A two-helix minibinder against a DUF3347 domain-containing protein

The target is a DUF3347 domain-containing protein from Bacteroidota, or possibly one domain of it: MKKTMIMLCLALVSWGATAQHDHAAHGAQASSEKMEPMFKDKALGSSYTHYIHLKNALVASDFQQAKSASESLVKALHNVKGSDKVHIEAAKVAQAGSLENQRKAFTALSNEMAALVKSGKLTKGKIYLDYCPMAFNNQGAYWLSETEEIRNPYLGESMLKCGEVKEAYIKGLGTLEKKEPMPMPSGGGHNH

The starting binder has 64 residues: NRRRRRMLKYQLRFAKNMLKESKKRLKKAKKSKKKGSKAKQKELKKIIKMLKQNIKKLEQKLAQ

In silico complex, binder last:
């Protein structure tokens, strides 16, 4: 019984190109649209991309990938004006010594990244603000995602679907459209 | 205060919805003949137990 590998279109590392089975049926059309969520400030766009890599590593419970992605995010934020708060929180994730501590630090990073994205000019695509009210013993936590699908970065695979979309950041406006009031479950961002 | 009570009610409604969805996932896992189905069922039963405990905690806080 053969396990079919899900093909992934990763253009980041080409020196490992020996696995070039061109199964472009899924990837070819999606790859052009992956570049569609763009900001006026290219440095902000790069930082958002690293944030999403970090979020996805936490969804997968992958400490090493999350460490690498958070280090890349810290570097990318150097080029973004007004990013001091996000930079501080990203550094805490990069310095965390365990998956649990990465997840703890990720909540404040997500809050600051949401504020940074909100102040930016999104020229294409959509960004979603998600919330799980059960995270951290009912303290609640937010994150940003590229789709409406809920994939919780805090609670692991057994609670992967814990969350709901609270806001959508609309392309072309650079502003947020709120569907419902967003609960601010804690002032934890300034208790540090 | 009213804001704290409103948040507790939201958390309770959300937890009850998650319980409902977890029960649906458990029923679906019980029908599955795939390998790993029993491990998924065991995990879902743990989640359901945790959700019931969380709901009781939230109900107690609302009664205060």
């Amino acid at each position: 019984m053969k396990k079919t590998m899900i093909m992934l279109c990763l253009a980041l590392v080409s020196w490992g190109a020996t696995a070039q089975h061109d199964h472009a049926a899924h990837g070819a059309q999606a790859s052009s649209e992956k570049m569609e969520p763009m900001f006026k400030d290219k440095a902000l766009g790069s930082s958002y991309t690293h944030y999403i890599h970090l979020k996805n590593a936490l969804v997968a419970s992958d400490f090493q990938q999350a460490k690498s992605a958070s280090e890349s995010l810290v570097k990318a934020l150097h080029n973004v004006k007004g990013s001091d708060k996000v930079h501080i929180e990203a550094a805490k994730v990069a310095q965390a010594g365990s998956l649990e501590n990465q997840r703890k630090a990720f909540t404040a990073l997500s809050n600051e990244m949401a504020a940074l994205v909100k102040s930016g000019k999104l020229t294409k695509g959509k960004i979603y603000l998600d919330y799980c009210p059960m995270a951290f013993n009912n303290q609640g936590a937010y994150w940003l995602s590229e789709t409406e699908e809920i994939r919780n970065p805090y609670l692991g695979e057994s609670m992967l679907k814990c969350g709901e979309v609270k806001e959508a950041y609309i392309k072309g406006l650079g502003t947020l459209e709120k569907k419902e009031p967003m609960p601010m479950p804690s002032g934890g961002g300034h208790n540090h | 205060n009213r804001r704290r009570r409103r948040m507790l009610k939201y958390q309770l409604r959300f937890a009850k919805n998650m319980l409902k969805e977890s029960k649906k996932r458990l029923k679906k896992a019980k029908k599955s003949k795939k390998k790993g189905s029993k491990a998924k069922q065991k995990e879902l039963k743990k989640i359901i137990k945790m959700l019931k405990q969380n709901i009781k905690k939230l109900e107690q806080k609302l009664a205060q």

The site consists mostly of target loops, around Pro133, Met134 and Asn138 and from Glu157 to Gly163, beside strands bearing Tyr131 and Glu164. Both binder helices lie against it. Residues numbered above 64 are the target's, and lower numbers are the binder's unless marked otherwise. Every structure and outcome here is computed, and none is measured in a laboratory.

Step 1 puts valine in place of Tyr10, leucine in place of Met18 and leucine in place of Lys57. Tyr10 rests against Tyr131, Pro133 and Glu164 and hydrogen-bonds to Glu164 and Lys166, while Met18 meets Lys161 and Cys162, and Lys57 grazes Asn137. The calculation disfavors the variant, so the starting design remains the current lead. No reliable pose emerges. Losing tyrosine's ring and hydroxyl is a plausible cause, though not an isolated one.

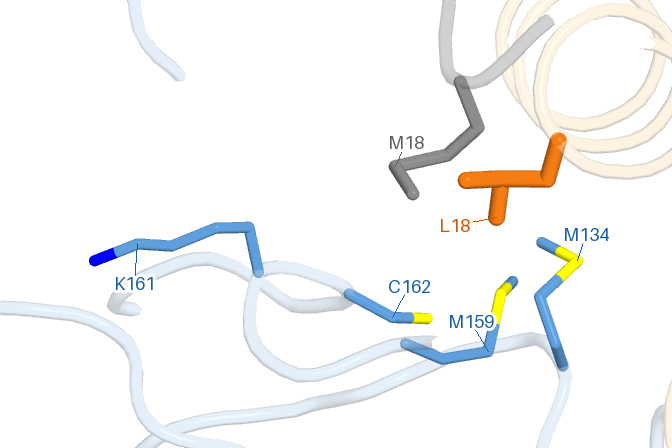
Leucine (orange) replaces Met18 (gray) near target Met134, Met159, Lys161 and Cys162 (blue). Each close-up shows one of several predicted models, with close polar atoms joined by dashes; the text counts only contacts that most of the models share.

Step 2 puts alanine in place of Ile47, which leans on Ser158 from the second helix. The modelled interface improves greatly, and the substitution is kept. Alanine still touches Ser158, suggesting that a methyl group fits against this loop where a branched side chain crowds it.

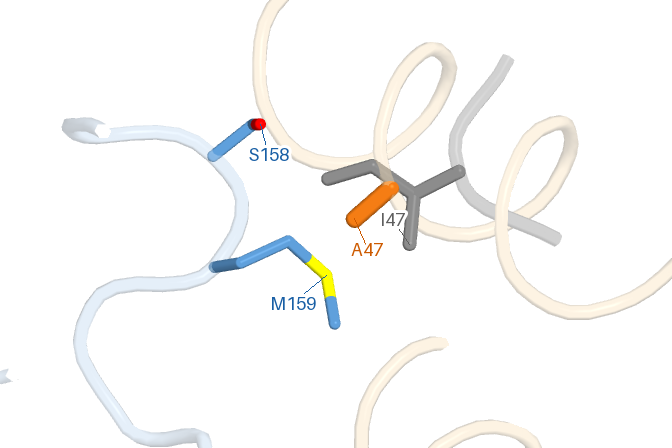
Alanine replaces Ile47 near target Ser158 and Met159.

Step 3 puts phenylalanine in place of both Met18, which contacts Lys161 and Cys162, and Met50, which contacts Met159. The pair is favored and carried forward. In a shifted pose both rings reach Met159, Phe18 retains the earlier partners, and Gln11 gains a hydrogen bond to the Pro133 backbone. Rigid rings may enclose Met159 better than flexible chains, although their separate contributions are unknown.

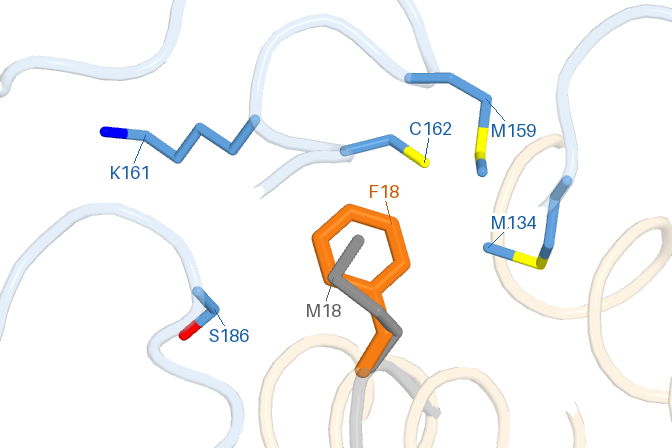
Phenylalanine replaces Met18 near target Met159, Lys161 and Cys162, with the old binder superposed on the new pose.

Step 4 puts glutamate in place of Arg25, which brushes Lys161, and alanine in place of Lys34, a loop residue without a steady target partner. The modelled interface improves, and both are retained. The pose moves, but neither new residue holds a target contact, so contacts leave the gain unexplained. Less repulsion within this very positive binder is one possibility.

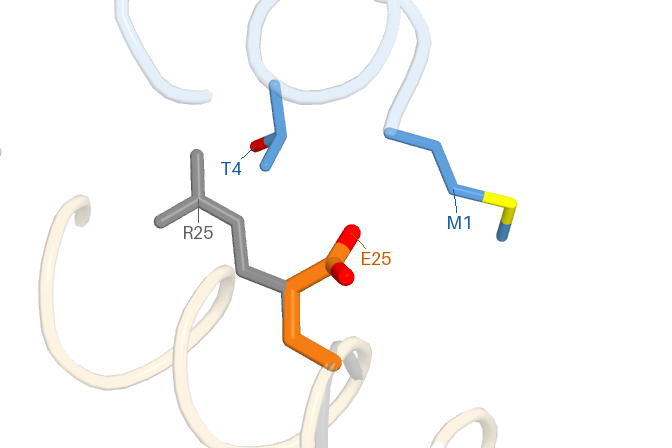
Glutamate replaces Arg25, shown with target Met1 and Thr4 and the old binder superposed on the new pose.

Step 5 puts lysine in place of Gln11, arginine in place of Lys42 and leucine in place of Glu43. Gln11 hydrogen-bonds to the backbones of Pro133 and Asn138, Lys42 has no stable contact, and Glu43 lies against Glu157 and Ser158, bonding to the latter's backbone. The calculation favors the set, which becomes the current lead.

As the binder resettles, Lys11 lies along Pro133 and bonds to the backbones of Asn138 and Gln139. Leu43 covers Glu157 and Ser158, while Arg42 stays free. Tyr10 gains packing against Tyr131 and Glu164, and Ala15 against Met134. Removing a negative charge beside Glu157 may help, as may offering lysine's amino group to backbone carbonyls, but the effects cannot be separated.

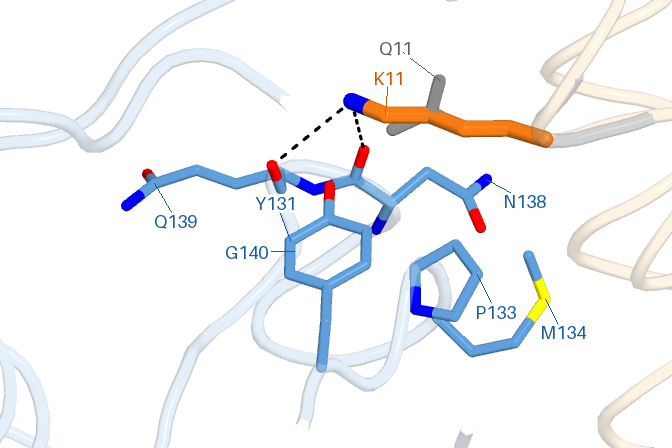
Lysine replaces Gln11 near target Pro133, Asn138 and Gln139, with the old binder superposed on the new pose.

Step 6 puts glutamine in place of Glu21, which skims target Thr18. The calculation finds little difference, and the current lead stands. Gln21 has no lasting contact and Lys46 slips off Ser158, so the charge at position 21 seems unimportant.

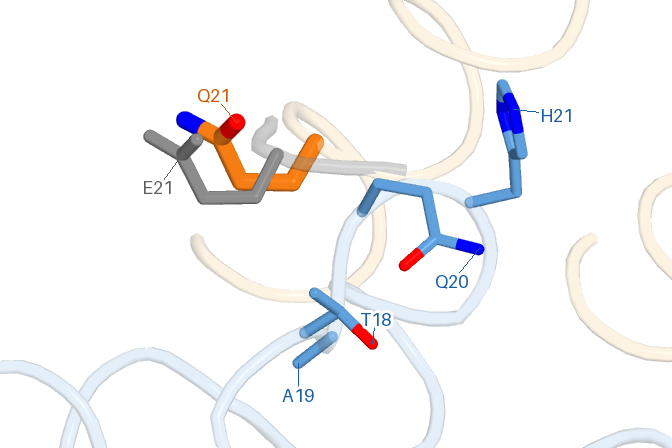
Glutamine replaces Glu21, shown with target Thr18, Ala19, Gln20 and His21.

Step 7 combines glutamine in place of Glu21 with serine in place of Asn54, which contacts Met134 and bonds to Asn138 through both side chain and backbone. The result is again level, and neither is kept. Gln21 grazes target Cys9, and Ser54 preserves only the backbone bond, suggesting that the asparagine amide is dispensable.

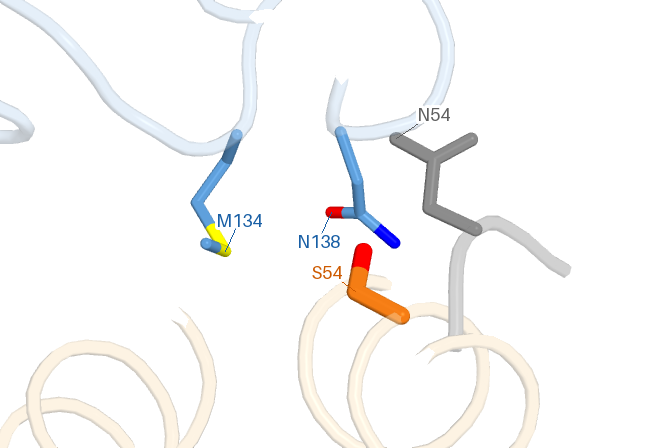
Serine replaces Asn54 near target Met134 and Asn138.

Step 8 puts glutamate in place of Lys46, which rests on Ser158. The modelled interface holds steady, and lysine stays. Glutamate makes the same contact, as might be expected against an uncharged partner.

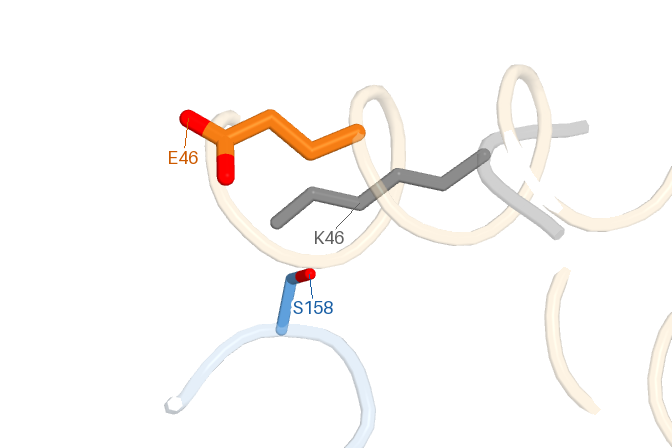
Glutamate replaces Lys46 near target Ser158.

Step 9 puts lysine in place of Ala39, a second-helix residue with no regular target contact. The calculation is indifferent, and the substitution is dropped. Lys39 forms a salt bridge with Glu157, but the pose shifts and Ala15 leaves Met134. The changes may cancel, or the ion pair may be worth little in competition with water.

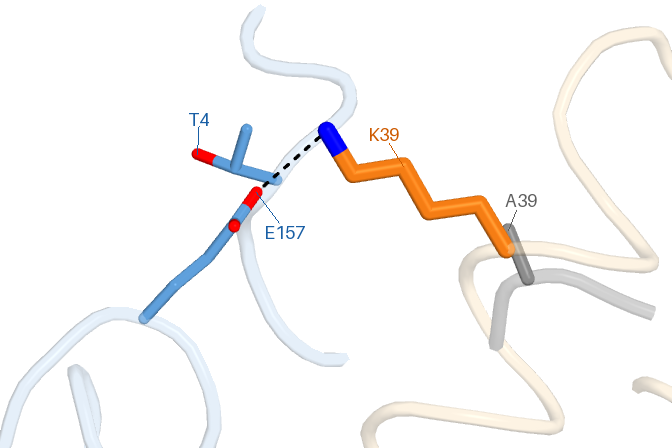
Lysine replaces Ala39, shown with target Thr4 and Glu157.

Step 10 puts arginine in place of Asn17, which lacks a steady partner, and serine in place of Asn54, beside Met134 and Asn138. The variant roughly ties with the current lead and is set aside. Arg17 only brushes Glu164, probably too lightly to matter. Ser54 keeps the backbone bond, and Lys46 parts from Ser158.

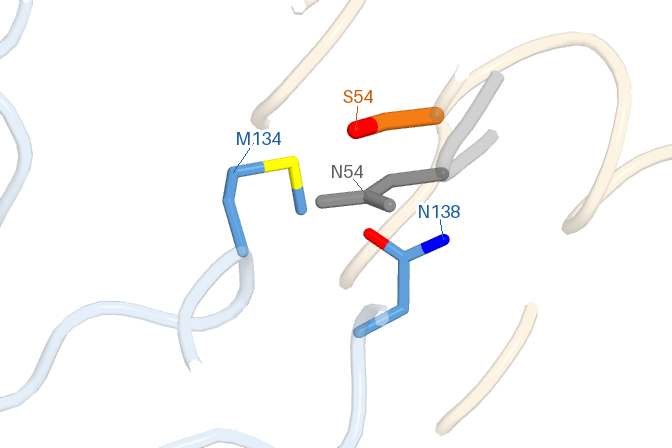
Serine replaces Asn54 beside target Met134 and Asn138.

Step 11 joins arginine in place of Asn17, lysine in place of Ala39 and glutamate in place of Lys46. Of the old residues, only Lys46 has a steady partner, Ser158. The outcome is essentially unchanged, and none is adopted. The salt bridge to Glu157 returns, while Arg17 grazes Glu164 and Glu46 grazes Ser158. These peripheral charges appear to count for little.

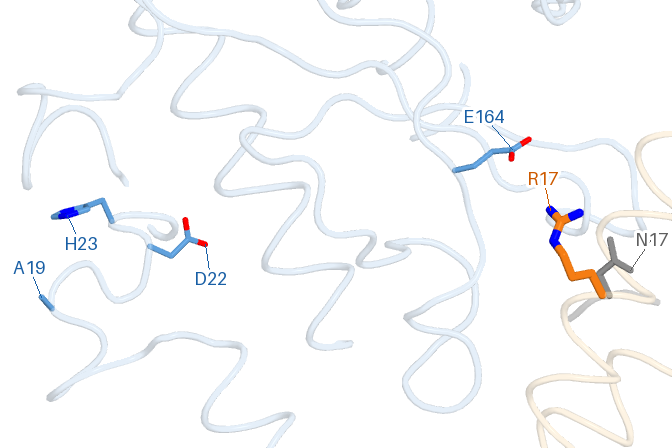
Arginine replaces Asn17, shown with target Asp22, His23 and Glu164.

Step 12 puts phenylalanine in place of Arg3, which skims Pro183, and arginine in place of Lys11, the partner of Pro133, Asn138 and Gln139. The modelled interface deteriorates sharply, and both are discarded. Phe3 meets Pro183 and Met184, and Arg11 keeps the backbone bonds but leaves Pro133. Tyr10 loses Tyr131, Ala15 loses Met134, and Asn54 loses its backbone bond. Either arginine's broader head or the new ring could be displacing the binder.

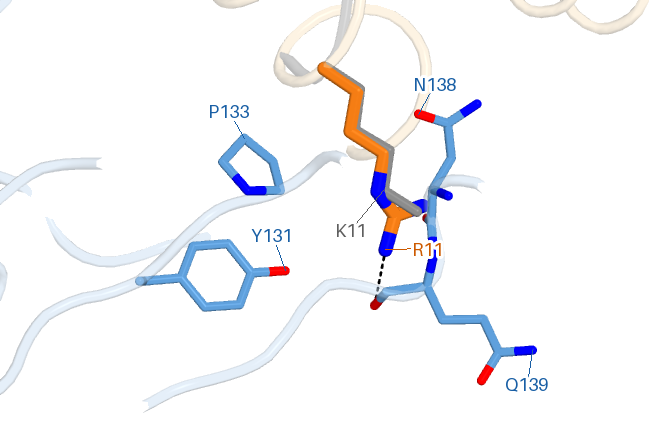
Arginine replaces Lys11 near target Pro133, Asn138 and Gln139, with the old binder superposed on the new pose.

Step 13 puts proline in place of Lys11 and serine in place of Asn54, both partners of Asn138, and phenylalanine in place of Leu43, on Glu157 and Ser158. The set is strongly disfavored and not retained. Pro11 touches Pro133 and Asn138 without hydrogen bonds, Phe43 keeps leucine's partners, and Ser54 scarcely reaches the target. Tyr10 no longer packs against Glu164, and Lys57 loses a bond to Asn137. Proline is the likeliest culprit, since it cannot donate hydrogen bonds and disturbs helices, but it is not tested alone.

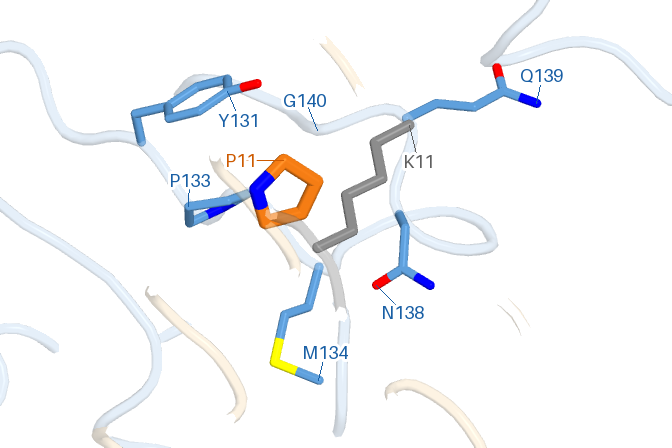
Proline replaces Lys11 near target Pro133, Asn138 and Gln139.

Step 14 puts lysine in place of Phe14 and asparagine in place of both Glu21 and Leu58. Phe14 sits among Pro133, Cys162, Gly163 and Glu164, Glu21 skims target Thr18, and Leu58 rests on Asn138. The calculation heavily disfavors the variant, leaving the current lead intact. The binder cannot be placed with confidence. Exchanging a central ring for a charge probably costs most, though the other substitutions may contribute.

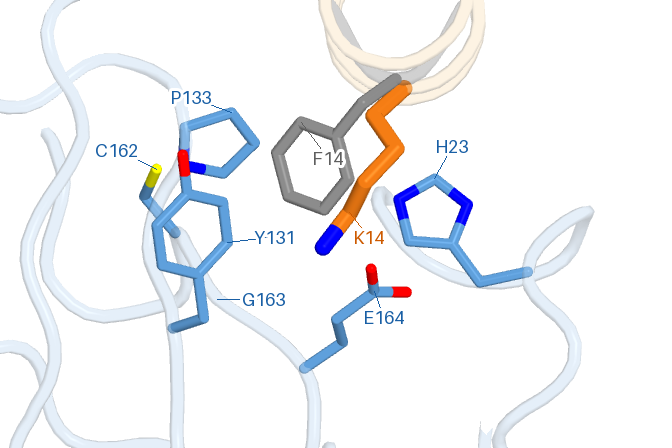
Lysine replaces Phe14 near target Pro133, Cys162, Gly163 and Glu164, with the variant superposed on the earlier pose.

Step 15 puts leucine in place of Arg4, tyrosine in place of Lys11 and valine in place of Glu21. Only Lys11, along Pro133, Asn138 and Gln139, has substantial contacts. A large deterioration of the modelled interface follows, and the set is dropped. Leu4 and Val21 find no steady partners. Tyr11 bonds to Tyr131 and touches Pro133 and Asn138, but lysine's backbone bonds vanish, and Tyr10, Ala15 and Asn54 suffer the same losses as in step 12. Bulk at position 11 may unseat the binder in both cases.

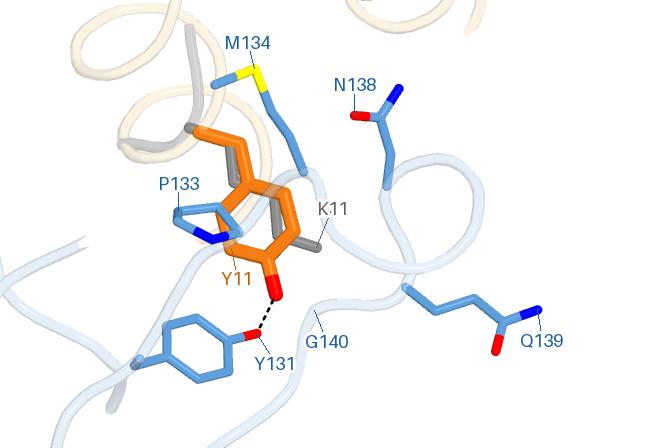
Tyrosine replaces Lys11 near target Tyr131, Pro133 and Asn138.

Step 16 puts phenylalanine in place of Leu58, which meets Asn138 from the second helix. The calculation disfavors it, and leucine stays. The ring reaches Met134 as well as Asn138, but the pose shifts, separating Lys11 from Gln139 and Ala15 from Met134 and breaking the backbone bond of Asn54. The larger side chain seems to act as a wedge.

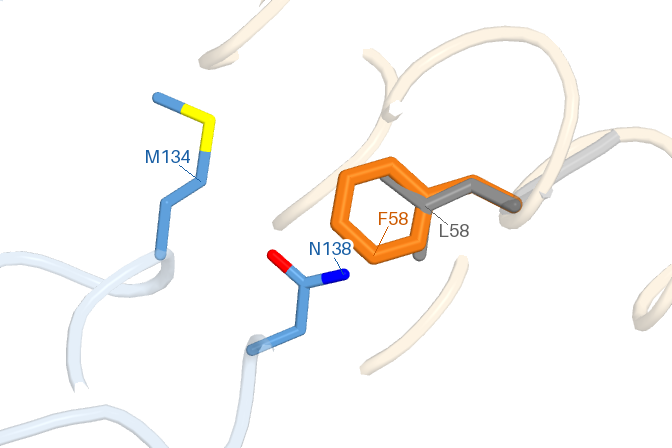
Phenylalanine replaces Leu58 near target Met134 and Asn138, with the old binder superposed on the new pose.

The best design is that of step 5, which is strongly favored over the start and has a confidently predicted interface: NRRRRRMLKYKLRFAKNFLKESKKELKKAKKSKAKGSKAKQRLLKKAIKFLKQNIKKLEQKLAQ

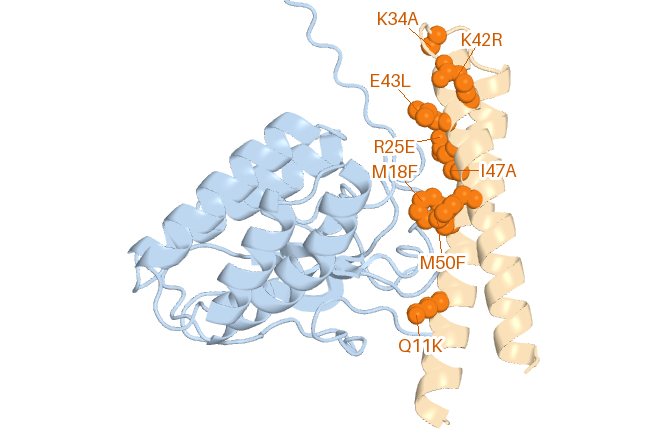
The final complex shows the target in pale blue, the binder in pale orange and the substituted side chains as orange spheres.

The predictions favor an aromatic and nonpolar center: Tyr10 against Tyr131, Pro133 and Glu164, Phe14 between Pro133 and the Cys162 segment, Phe18 and Phe50 around Met159, and Ala15 and Leu51 on Met134. They favor a small residue at position 47, the clearest single gain. Lysine at 11, bonding to the target backbone, and uncharged leucine at 43, beside Glu157, are favored as part of one set, while position 58 prefers leucine to phenylalanine.

The charge changes tried at 17, 21, 39 and 46, and serine at 54, offer no computed advantage. Variants that remove the ring at 10 or 14, or put arginine, tyrosine or proline at 11, are disfavored, although each carries other substitutions too. On this modelled surface, an added contact is no reason to accept a substitution that displaces the existing ones.